User: Which surface of the target, a predicted phosphodiesterase from Thermodesulfobacteriota, does this 89-residue minibinder cover?

Target: MARAAVLSDIHGNMEALTAVLEAARREGVDAVWHLGDLVGYNADPDQCMDMLRDRNAVGVQGNHDLAAVDPQIAQSFNVLAHEALLYTLTRLHSAHVSHLYSLPLYQVMDQRVLLCHGTPETPHSYILTVFQAKRIFNLLRKKFPQVRICFHGHTHVQRLWVRDQRGKVTAQDISSREMELDPELMYIINPGSVGQPRQKDRRAHFLIFDTERPSVTFRAVEYDVAAAQRKIRRAGLPEYLALRLEDGI

Starting binder: DEDDDDDEDEEELMSLLKKAEKEYEKNGTASLKDIFKALKKMAKMYGDEDAEEALEESLKTIEHLYDYGDWNDYQKYLIEDLREMAQSR

Structure prediction before any mutation:
Amino acid sequence: MARAAVLSDIHGNMEALTAVLEAARREGVDAVWHLGDLVGYNADPDQCMDMLRDRNAVGVQGNHDLAAVDPQIAQSFNVLAHEALLYTLTRLHSAHVSHLYSLPLYQVMDQRVLLCHGTPETPHSYILTVFQAKRIFNLLRKKFPQVRICFHGHTHVQRLWVRDQRGKVTAQDISSREMELDPELMYIINPGSVGQPRQKDRRAHFLIFDTERPSVTFRAVEYDVAAAQRKIRRAGLPEYLALRLEDGI
Amino acid sequence: DEDDDDDEDEEELMSLLKKAEKEYEKNGTASLKDIFKALKKMAKMYGDEDAEEALEESLKTIEHLYDYGDWNDYQKYLIEDLREMAQSR
Repeated sequence: MARAAVLSDIHGNMEALTAVLEAARREGVDAVWHLGDLVGYNADPDQCMDMLRDRNAVGVQGNHDLAAVDPQIAQSFNVLAHEALLYTLTRLHSAHVSHLYSLPLYQVMDQRVLLCHGTPETPHSYILTVFQAKRIFNLLRKKFPQVRICFHGHTHVQRLWVRDQRGKVTAQDISSREMELDPELMYIINPGSVGQPRQKDRRAHFLIFDTERPSVTFRAVEYDVAAAQRKIRRAGLPEYLALRLEDGI
Repeated sequence: DEDDDDDEDEEELMSLLKKAEKEYEKNGTASLKDIFKALKKMAKMYGDEDAEEALEESLKTIEHLYDYGDWNDYQKYLIEDLREMAQSR
């Protein structure tokens, strides 16, 4: 396996996921990895899960995936997310629920790569600031000493944190060009959201990971936003969940 | 007197974080202004030159997300993380 598409925060957006998987196919990927949040917000959670299953995707549990199988978690969500979760539960079959329940909190790939949703500790916490990134780099050094690359999601914003050999942590600019990774350094990388971008860019976001270089290439692809919005409205989901897709907020 | 200034800075940081935690627990949201003050205080007290530089990107990200309905979830875990880091230093 040389190239993986790394996807996150798919959130039942079938049109976005379709566009991403087709773009990944054109890039010649060998595998699909997901960082969780397969469900929530959008209208096609079951179809998105079926599409990922059909491609033998490997991944981890997000907070919306957990909430779909744990009512106490679901009740802690804000009003919009909770209403979308109730809708999600009407669409999922027992096989979908079993799959969400079976997803691990984190997954180590080939000793050097870790997949998680929020942080390796929990699907709920975010990595937004340099201080949070520093804390997670320290966690990785202590508990996962062979890991050099941590992929995570949850914020719906593409980001690349690097820790150099002196321990200096910086954010790197996101680029659509291939970004080679130094195997002597450590990285925390977020591919952004497939199904609900929050970067003021309505396109579906993901990345391509070359396991052998190693390298990452950030991607954003157009999809039929209007079709996704019509499905949200037809499902009776809150109007804001449709409106926010247009501006990528 | 440097020792007195450091003690005042740590007390102010912990006061800001405790205030933010209590307000979030009570109202579901905390003051963005207090969170920004806490982050800037942390960068001054604990950050080296790279942390101060990367702080600006962090503040832009928070400001970008603040106007969207999900900010309350972001701030909950941010406040918890900052308090934990401040206590362990």

Model: It covers a target helix bearing V130, F131, Q132, K134 and R135, the loop from H124 to T129, and a neighbouring stretch of surface with T155, R159, R198, R244 and I249. The binder's third and fourth helices supply most of the contacts, and its second helix reaches target F131. All structures and binding effects here are inferred by computation, not measured.

User: What happens with M42I and L78S, in the binder's second and fourth helices?

Model: They are predicted to weaken binding sharply. Binder M42 originally rests on target F131, and L78 on target Q132. The variant cannot be placed reliably, so its contacts are unknown. Losing nonpolar bulk may hurt, but neither substitution is tested alone.

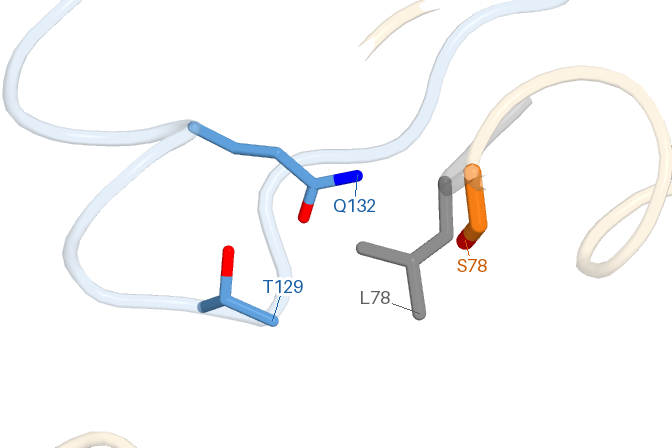
L78S beside target T129 and Q132, with the old side chain gray, the new one orange and target residues blue. Each close-up shows one of several predicted models, with close polar atoms joined by dashes; a bond that most other predictions lack is treated as absent in the text.

User: And Y77R with L78R, both in the fourth helix?

Model: This pair is also predicted to weaken binding greatly. Binder Y77 lies along target H124, S125 and Y126, while L78 meets Q132. Again no dependable binding arrangement emerges. Two positive charges may be poor replacements for an aromatic ring and a leucine so near target R135.

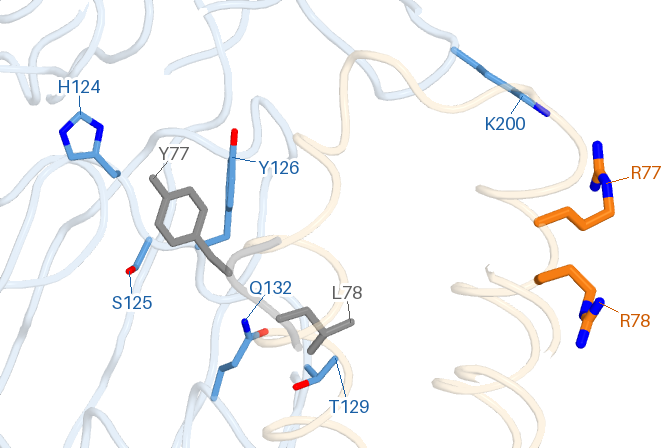
Y77R and L78R, overlaid on the earlier design's pose, with target H124, S125, Y126 and Q132.

User: How about D48E in the third helix with Y74M in the fourth?

Model: The variant is predicted to strengthen binding and becomes the running best. Binder M74 keeps the tyrosine's contacts with target Y126, L128 and T155, without its hydrogen bonds to R198 and the T155 backbone. E48 loses the salt bridge to target K134, while binder L78 gains contact with T129. Flexible methionine may fit this largely nonpolar spot better, though the credit belongs to the pair.

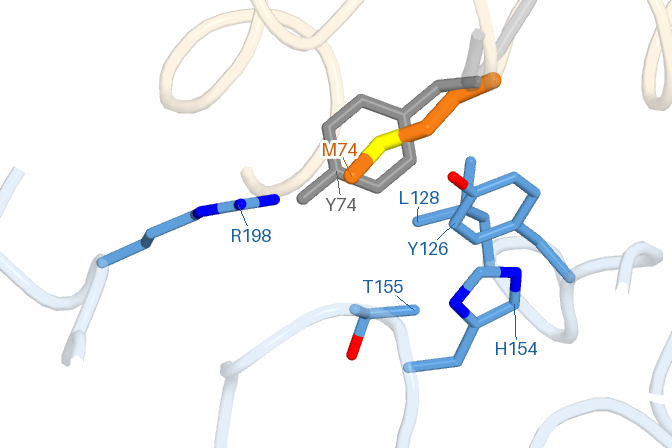
Y74M among target Y126, L128, T155 and R198.

User: What do S58R in the third helix and Y68V in the following loop do?

Model: They are predicted to weaken binding severely, and the binder changes position. Its S58 touches target T129 and hydrogen-bonds to the V130 backbone, whereas R58 ends up near the like charge of R159. V68 gives up the tyrosine's contacts with target K200 and I249. Repulsion and lost packing could both contribute.

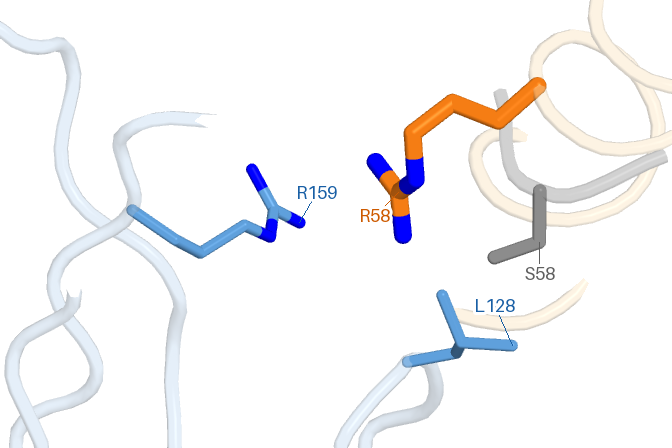
S58R near target L128 and R159, with the old binder overlaid on the new pose.

User: What about I62P and L65Q in the third helix?

Model: Binding is predicted to weaken markedly, with the binder sitting differently. P62 loses isoleucine's light touch on target T129. Q65, like the leucine, only grazes target V157 and R198, and binder A54 and S58 lose their packing against V130 and T129. Proline, which lacks a backbone NH, may distort the helix, and glutamine puts a polar group near nonpolar surface.

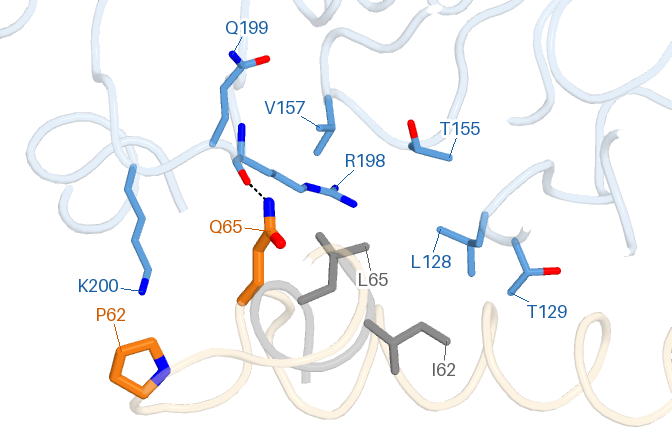
I62P and L65Q with target L128, T129, V157 and R198.

User: And D50V with L55P, earlier in that helix?

Model: Predicted binding is essentially unchanged, so the running best stays. Binder V50 trades a salt bridge with target K134 and contact with K168 for packing against V130 and F131. P55 loses only faint contacts. Binder E49 now pairs with K134, which may compensate.

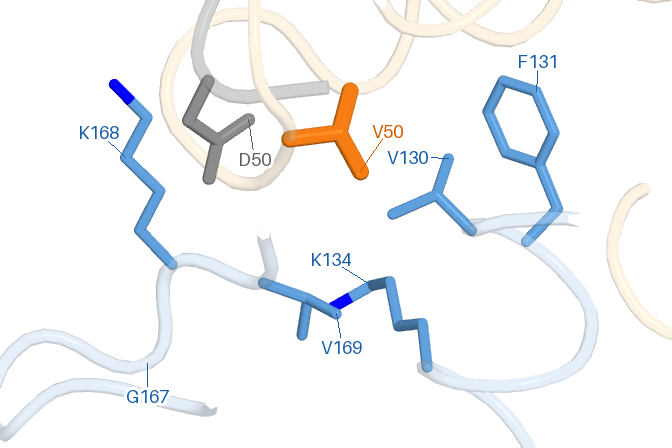
D50V with target V130, F131, K134 and K168.

User: How does L55F fare with D70N, in the fourth helix?

Model: The pair is predicted to weaken binding. Binder D70 forms salt bridges with target R198 and R244, but neutral N70 merely brushes them. F55 finds no lasting partner. Removing the negative charge between two arginines is the likelier cause, though it is not isolated.

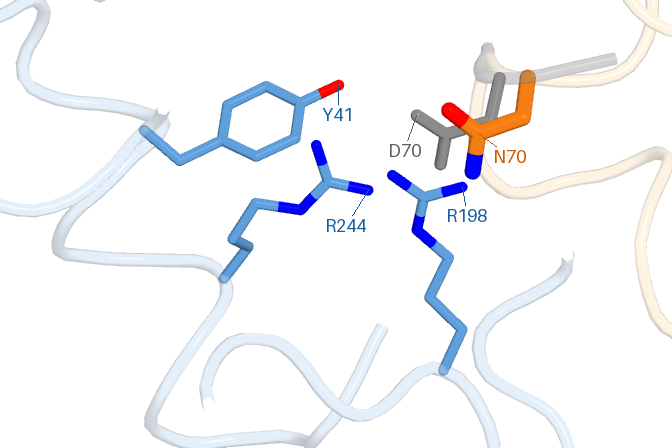
D70N beside target Y41, R198 and R244.

User: What about H64V alone, in the third helix?

Model: It is predicted to leave binding about the same, and it is not kept. Valine retains contact with target K200 but loses Q199 and the hydrogen bond to the R198 backbone. That bond appears dispensable, or is offset by changes such as binder L65 settling against target V157.

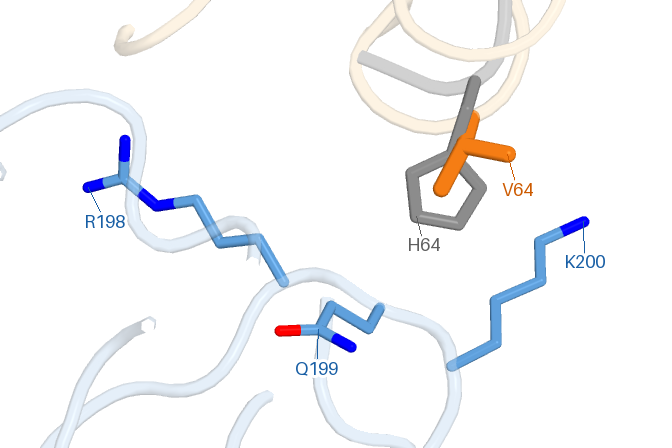
H64V next to target R198, Q199 and K200.

User: And A43E in the second helix with A54F in the third?

Model: These are predicted to weaken binding drastically. Binder A43 skims target F131, and A54 nestles against V130 and W161. The variant has no trustworthy placement on the target. The alanines may allow a close approach that larger side chains obstruct.

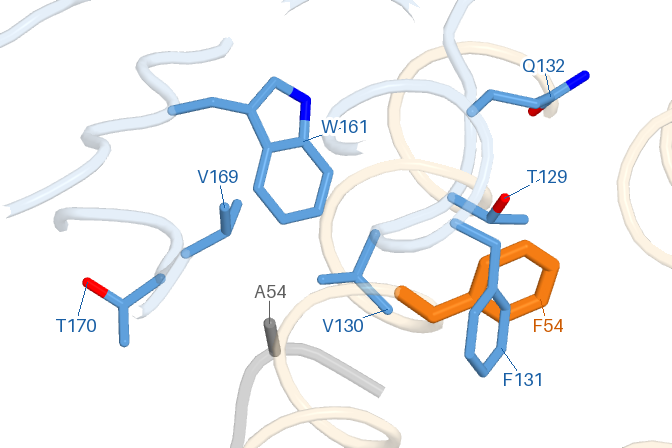
A54F, overlaid on the earlier design's pose, with target V130, F131 and W161.

User: What does D81S do in the fourth helix?

Model: It is predicted to weaken binding. Binder D81 lies against target Q132 and hydrogen-bonds to it, while serine hardly reaches Q132 or R135. A new salt bridge from binder E84 to R135 does not make up the difference. Serine is probably too short.

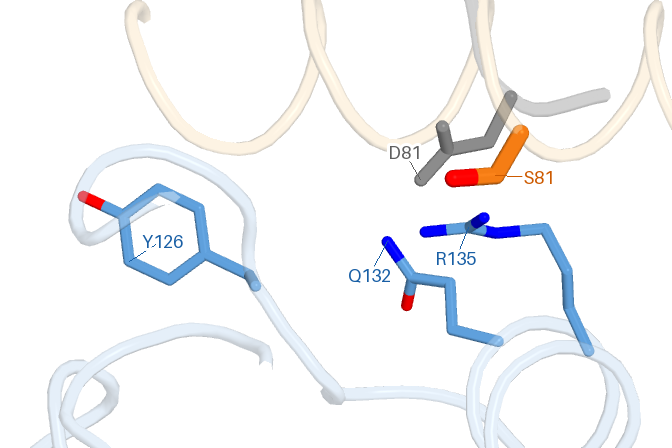
D81S near target Y126, Q132 and R135.

User: And D70E together with D81N?

Model: Together they are predicted to strengthen binding, and both enter the running best. Binder E70 keeps the salt bridges to target R198 and R244 and adds a hydrogen bond to target Y41. N81 preserves the bond to Q132 and also rests against R135. Nearby, binder Y68 gains contact with R198, and D73 bonds to Y126. Longer reach at 70 and an amide at 81 may each help.

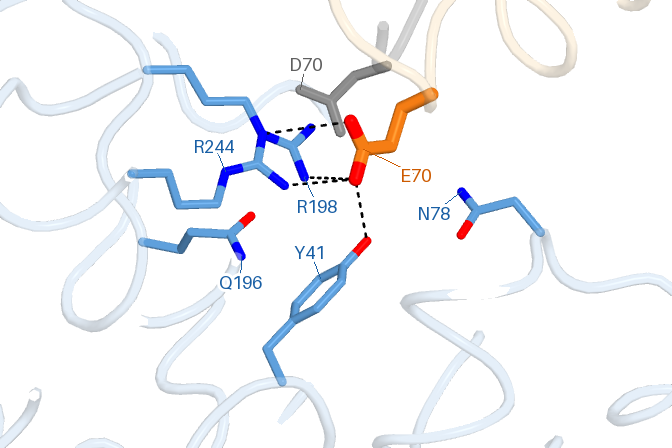
D70E with target Y41, R198 and R244.

User: What comes of Y68A with D73E, in the fourth helix?

Model: This variant is predicted to weaken binding. Binder Y68 covers target R198 and I249, whereas alanine only just meets Y240 and R244. E73 loses the aspartate's hydrogen bond to target Y126, and E70 its bond to Y41. Any of these losses could matter.

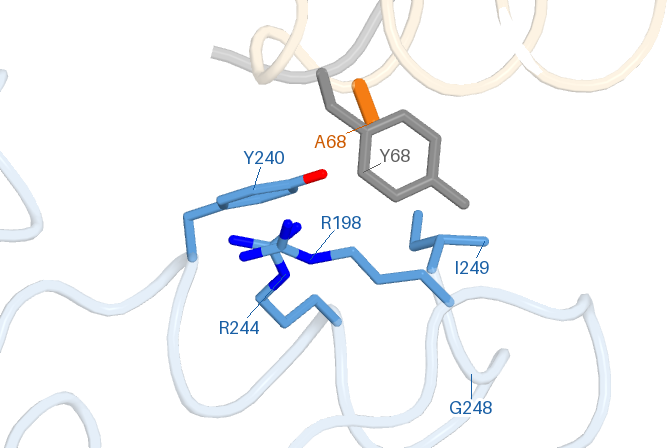
Y68A with target R198, Y240, R244 and I249.

User: How about L65F on its own?

Model: L65F is predicted to strengthen binding and joins the running best. Leucine contacts target V157 and R198, and phenylalanine extends this to L128 and T155. The larger ring probably fills this mostly nonpolar patch more completely. The gain comes despite binder E70 losing its bond to target Y41, so that bond seems inessential.

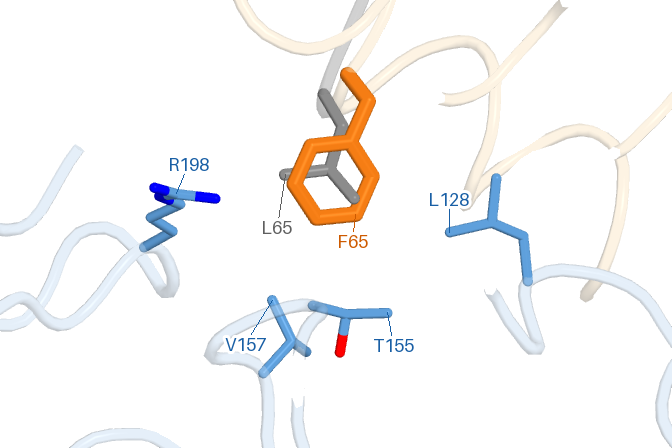
L65F among target L128, T155, V157 and R198.

User: And T61Q in the third helix with Y77E?

Model: Binding is predicted to weaken. Binder Q61 stays against target L128 and touches R159, but lacks threonine's hydrogen bond to that arginine. E77 bonds to target S125 and still meets Y126, yet loses H124. The new bond may be a poor exchange for a broad ring, although the change at 61 could equally be responsible.

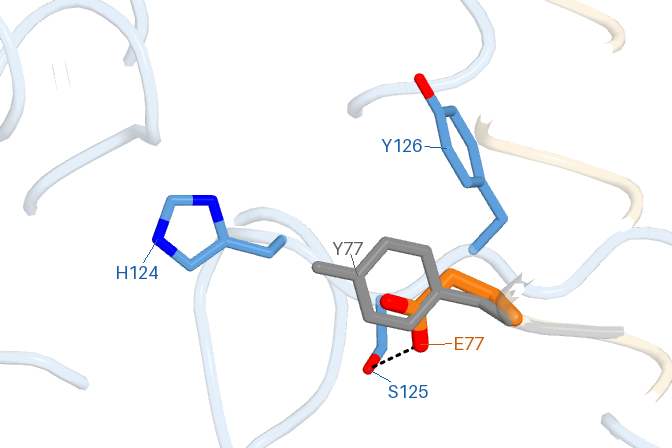
Y77E alongside target H124, S125 and Y126.

User: What about E57D and F65Q, both in the third helix?

Model: The two are predicted to weaken binding. Binder D57 keeps the salt bridge with target R159 but no longer reaches A171. Q65 makes only glancing contact with target L128, T155 and V157, where phenylalanine sits snugly. This fits a preference for nonpolar bulk at 65, though glutamine is never tested alone.

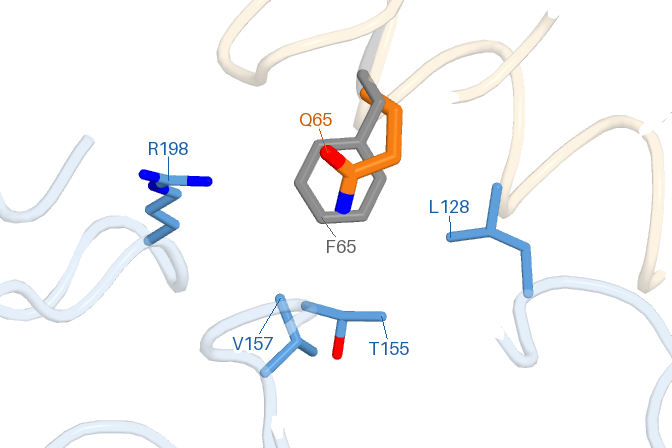
F65Q with target L128, T155, V157 and R198.

User: What does Y68A do by itself?

Model: Alone, it is predicted to weaken binding substantially. Contacts with target R198 and I249 again give way to faint ones with Y240 and R244. This isolates the binder's tyrosine as important, probably because its ring covers surface that a methyl group cannot. The contacts don't explain why the drop exceeds that of the earlier pair, which starts from a different running best.

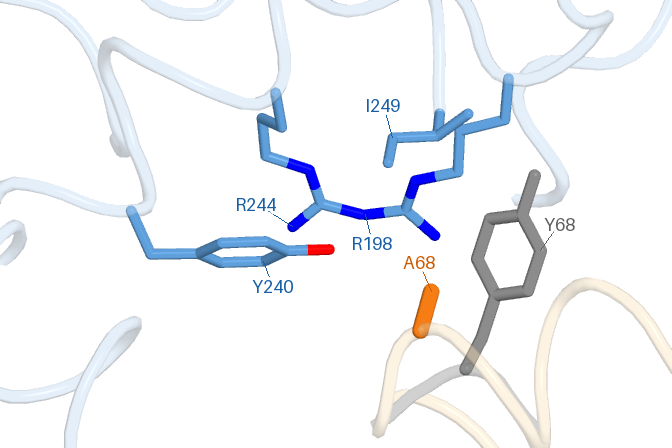
Y68A beside target R198, Y240, R244 and I249.

User: And E49I in the third helix with N81Y?

Model: They are predicted to weaken binding. Binder I49 loses only a slight contact with target K168. Y81 still meets Q132 and R135, and now touches F131 and bonds to its backbone, but gives up asparagine's hydrogen bonds to S125 and Q132. Binder L78 also loses Q132. A mid-sized polar side chain seems to suit 81 better than a bulky ring.

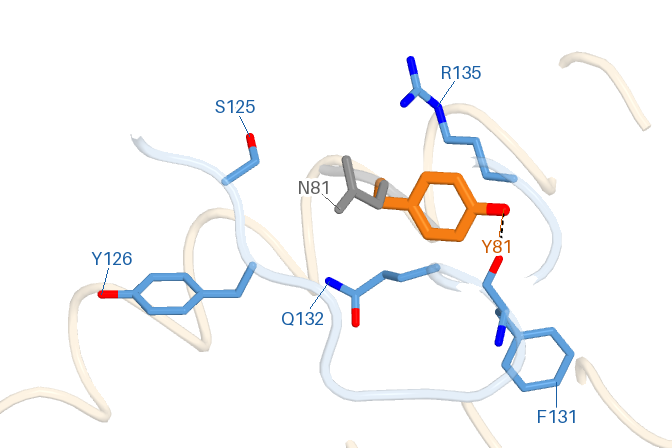
N81Y with target S125, F131, Q132 and R135.

User: How do A43H and M74Q fare?

Model: This combination is predicted to weaken binding greatly. Binder H43 presses against target F131, which alanine only skims. Q74 stays on Y126 and bonds to its backbone, but loses methionine's contact with L128. Crowding at 43 or polarity at 74 could be responsible, and both variants that enlarge A43 do badly.

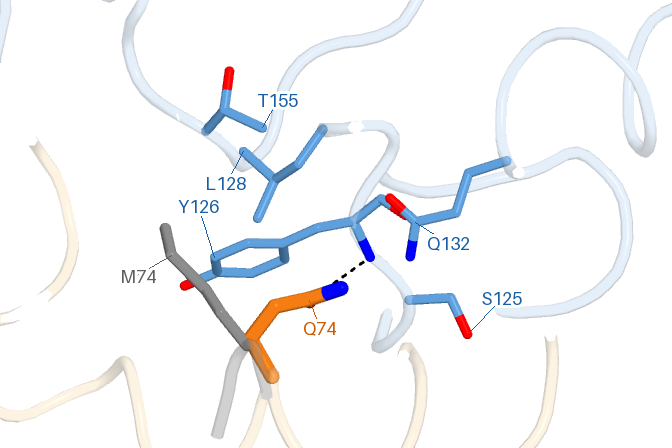
M74Q near target Y126, L128 and T155.

User: Which design is best overall, and what does this target want from a binder?

Model: The best carries D48E, L65F, D70E, Y74M and D81N. It is predicted to bind far more strongly than the start, with a confidently modelled interface.

Final binder: DEDDDDDEDEEELMSLLKKAEKEYEKNGTASLKDIFKALKKMAKMYGEEDAEEALEESLKTIEHFYDYGEWNDMQKYLIENLREMAQSR

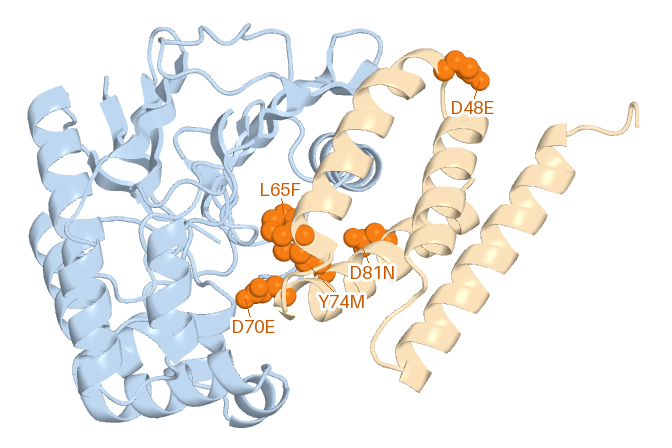
The final complex, with the target pale blue, the binder pale orange and side chains that differ from the start as orange spheres.

The predictions favor aromatic residues at binder positions 65 and 68: phenylalanine against target L128, T155, V157 and R198, and tyrosine against R198 and I249. They also favor a polar residue at 81 long enough to bond to target Q132, such as asparagine. Single substitutions support all three.

Paired substitutions suggest methionine at binder 74 against target Y126 and L128, and an acid at 70 between R198 and R244. They also support keeping binder Y77 along the H124 to Y126 loop, L78 by Q132, and T61 by R159. Binder L39, M42, L82 and M85 surround target F131, while positions 50 and 64 tolerate the valines tried.

The predictions argue against enlarging binder A43 or A54, putting a positive charge at 58 near target R159, and shrinking 68 or 81. They also disfavor proline at 62 and glutamine at 65 or 74, although those appear only in pairs.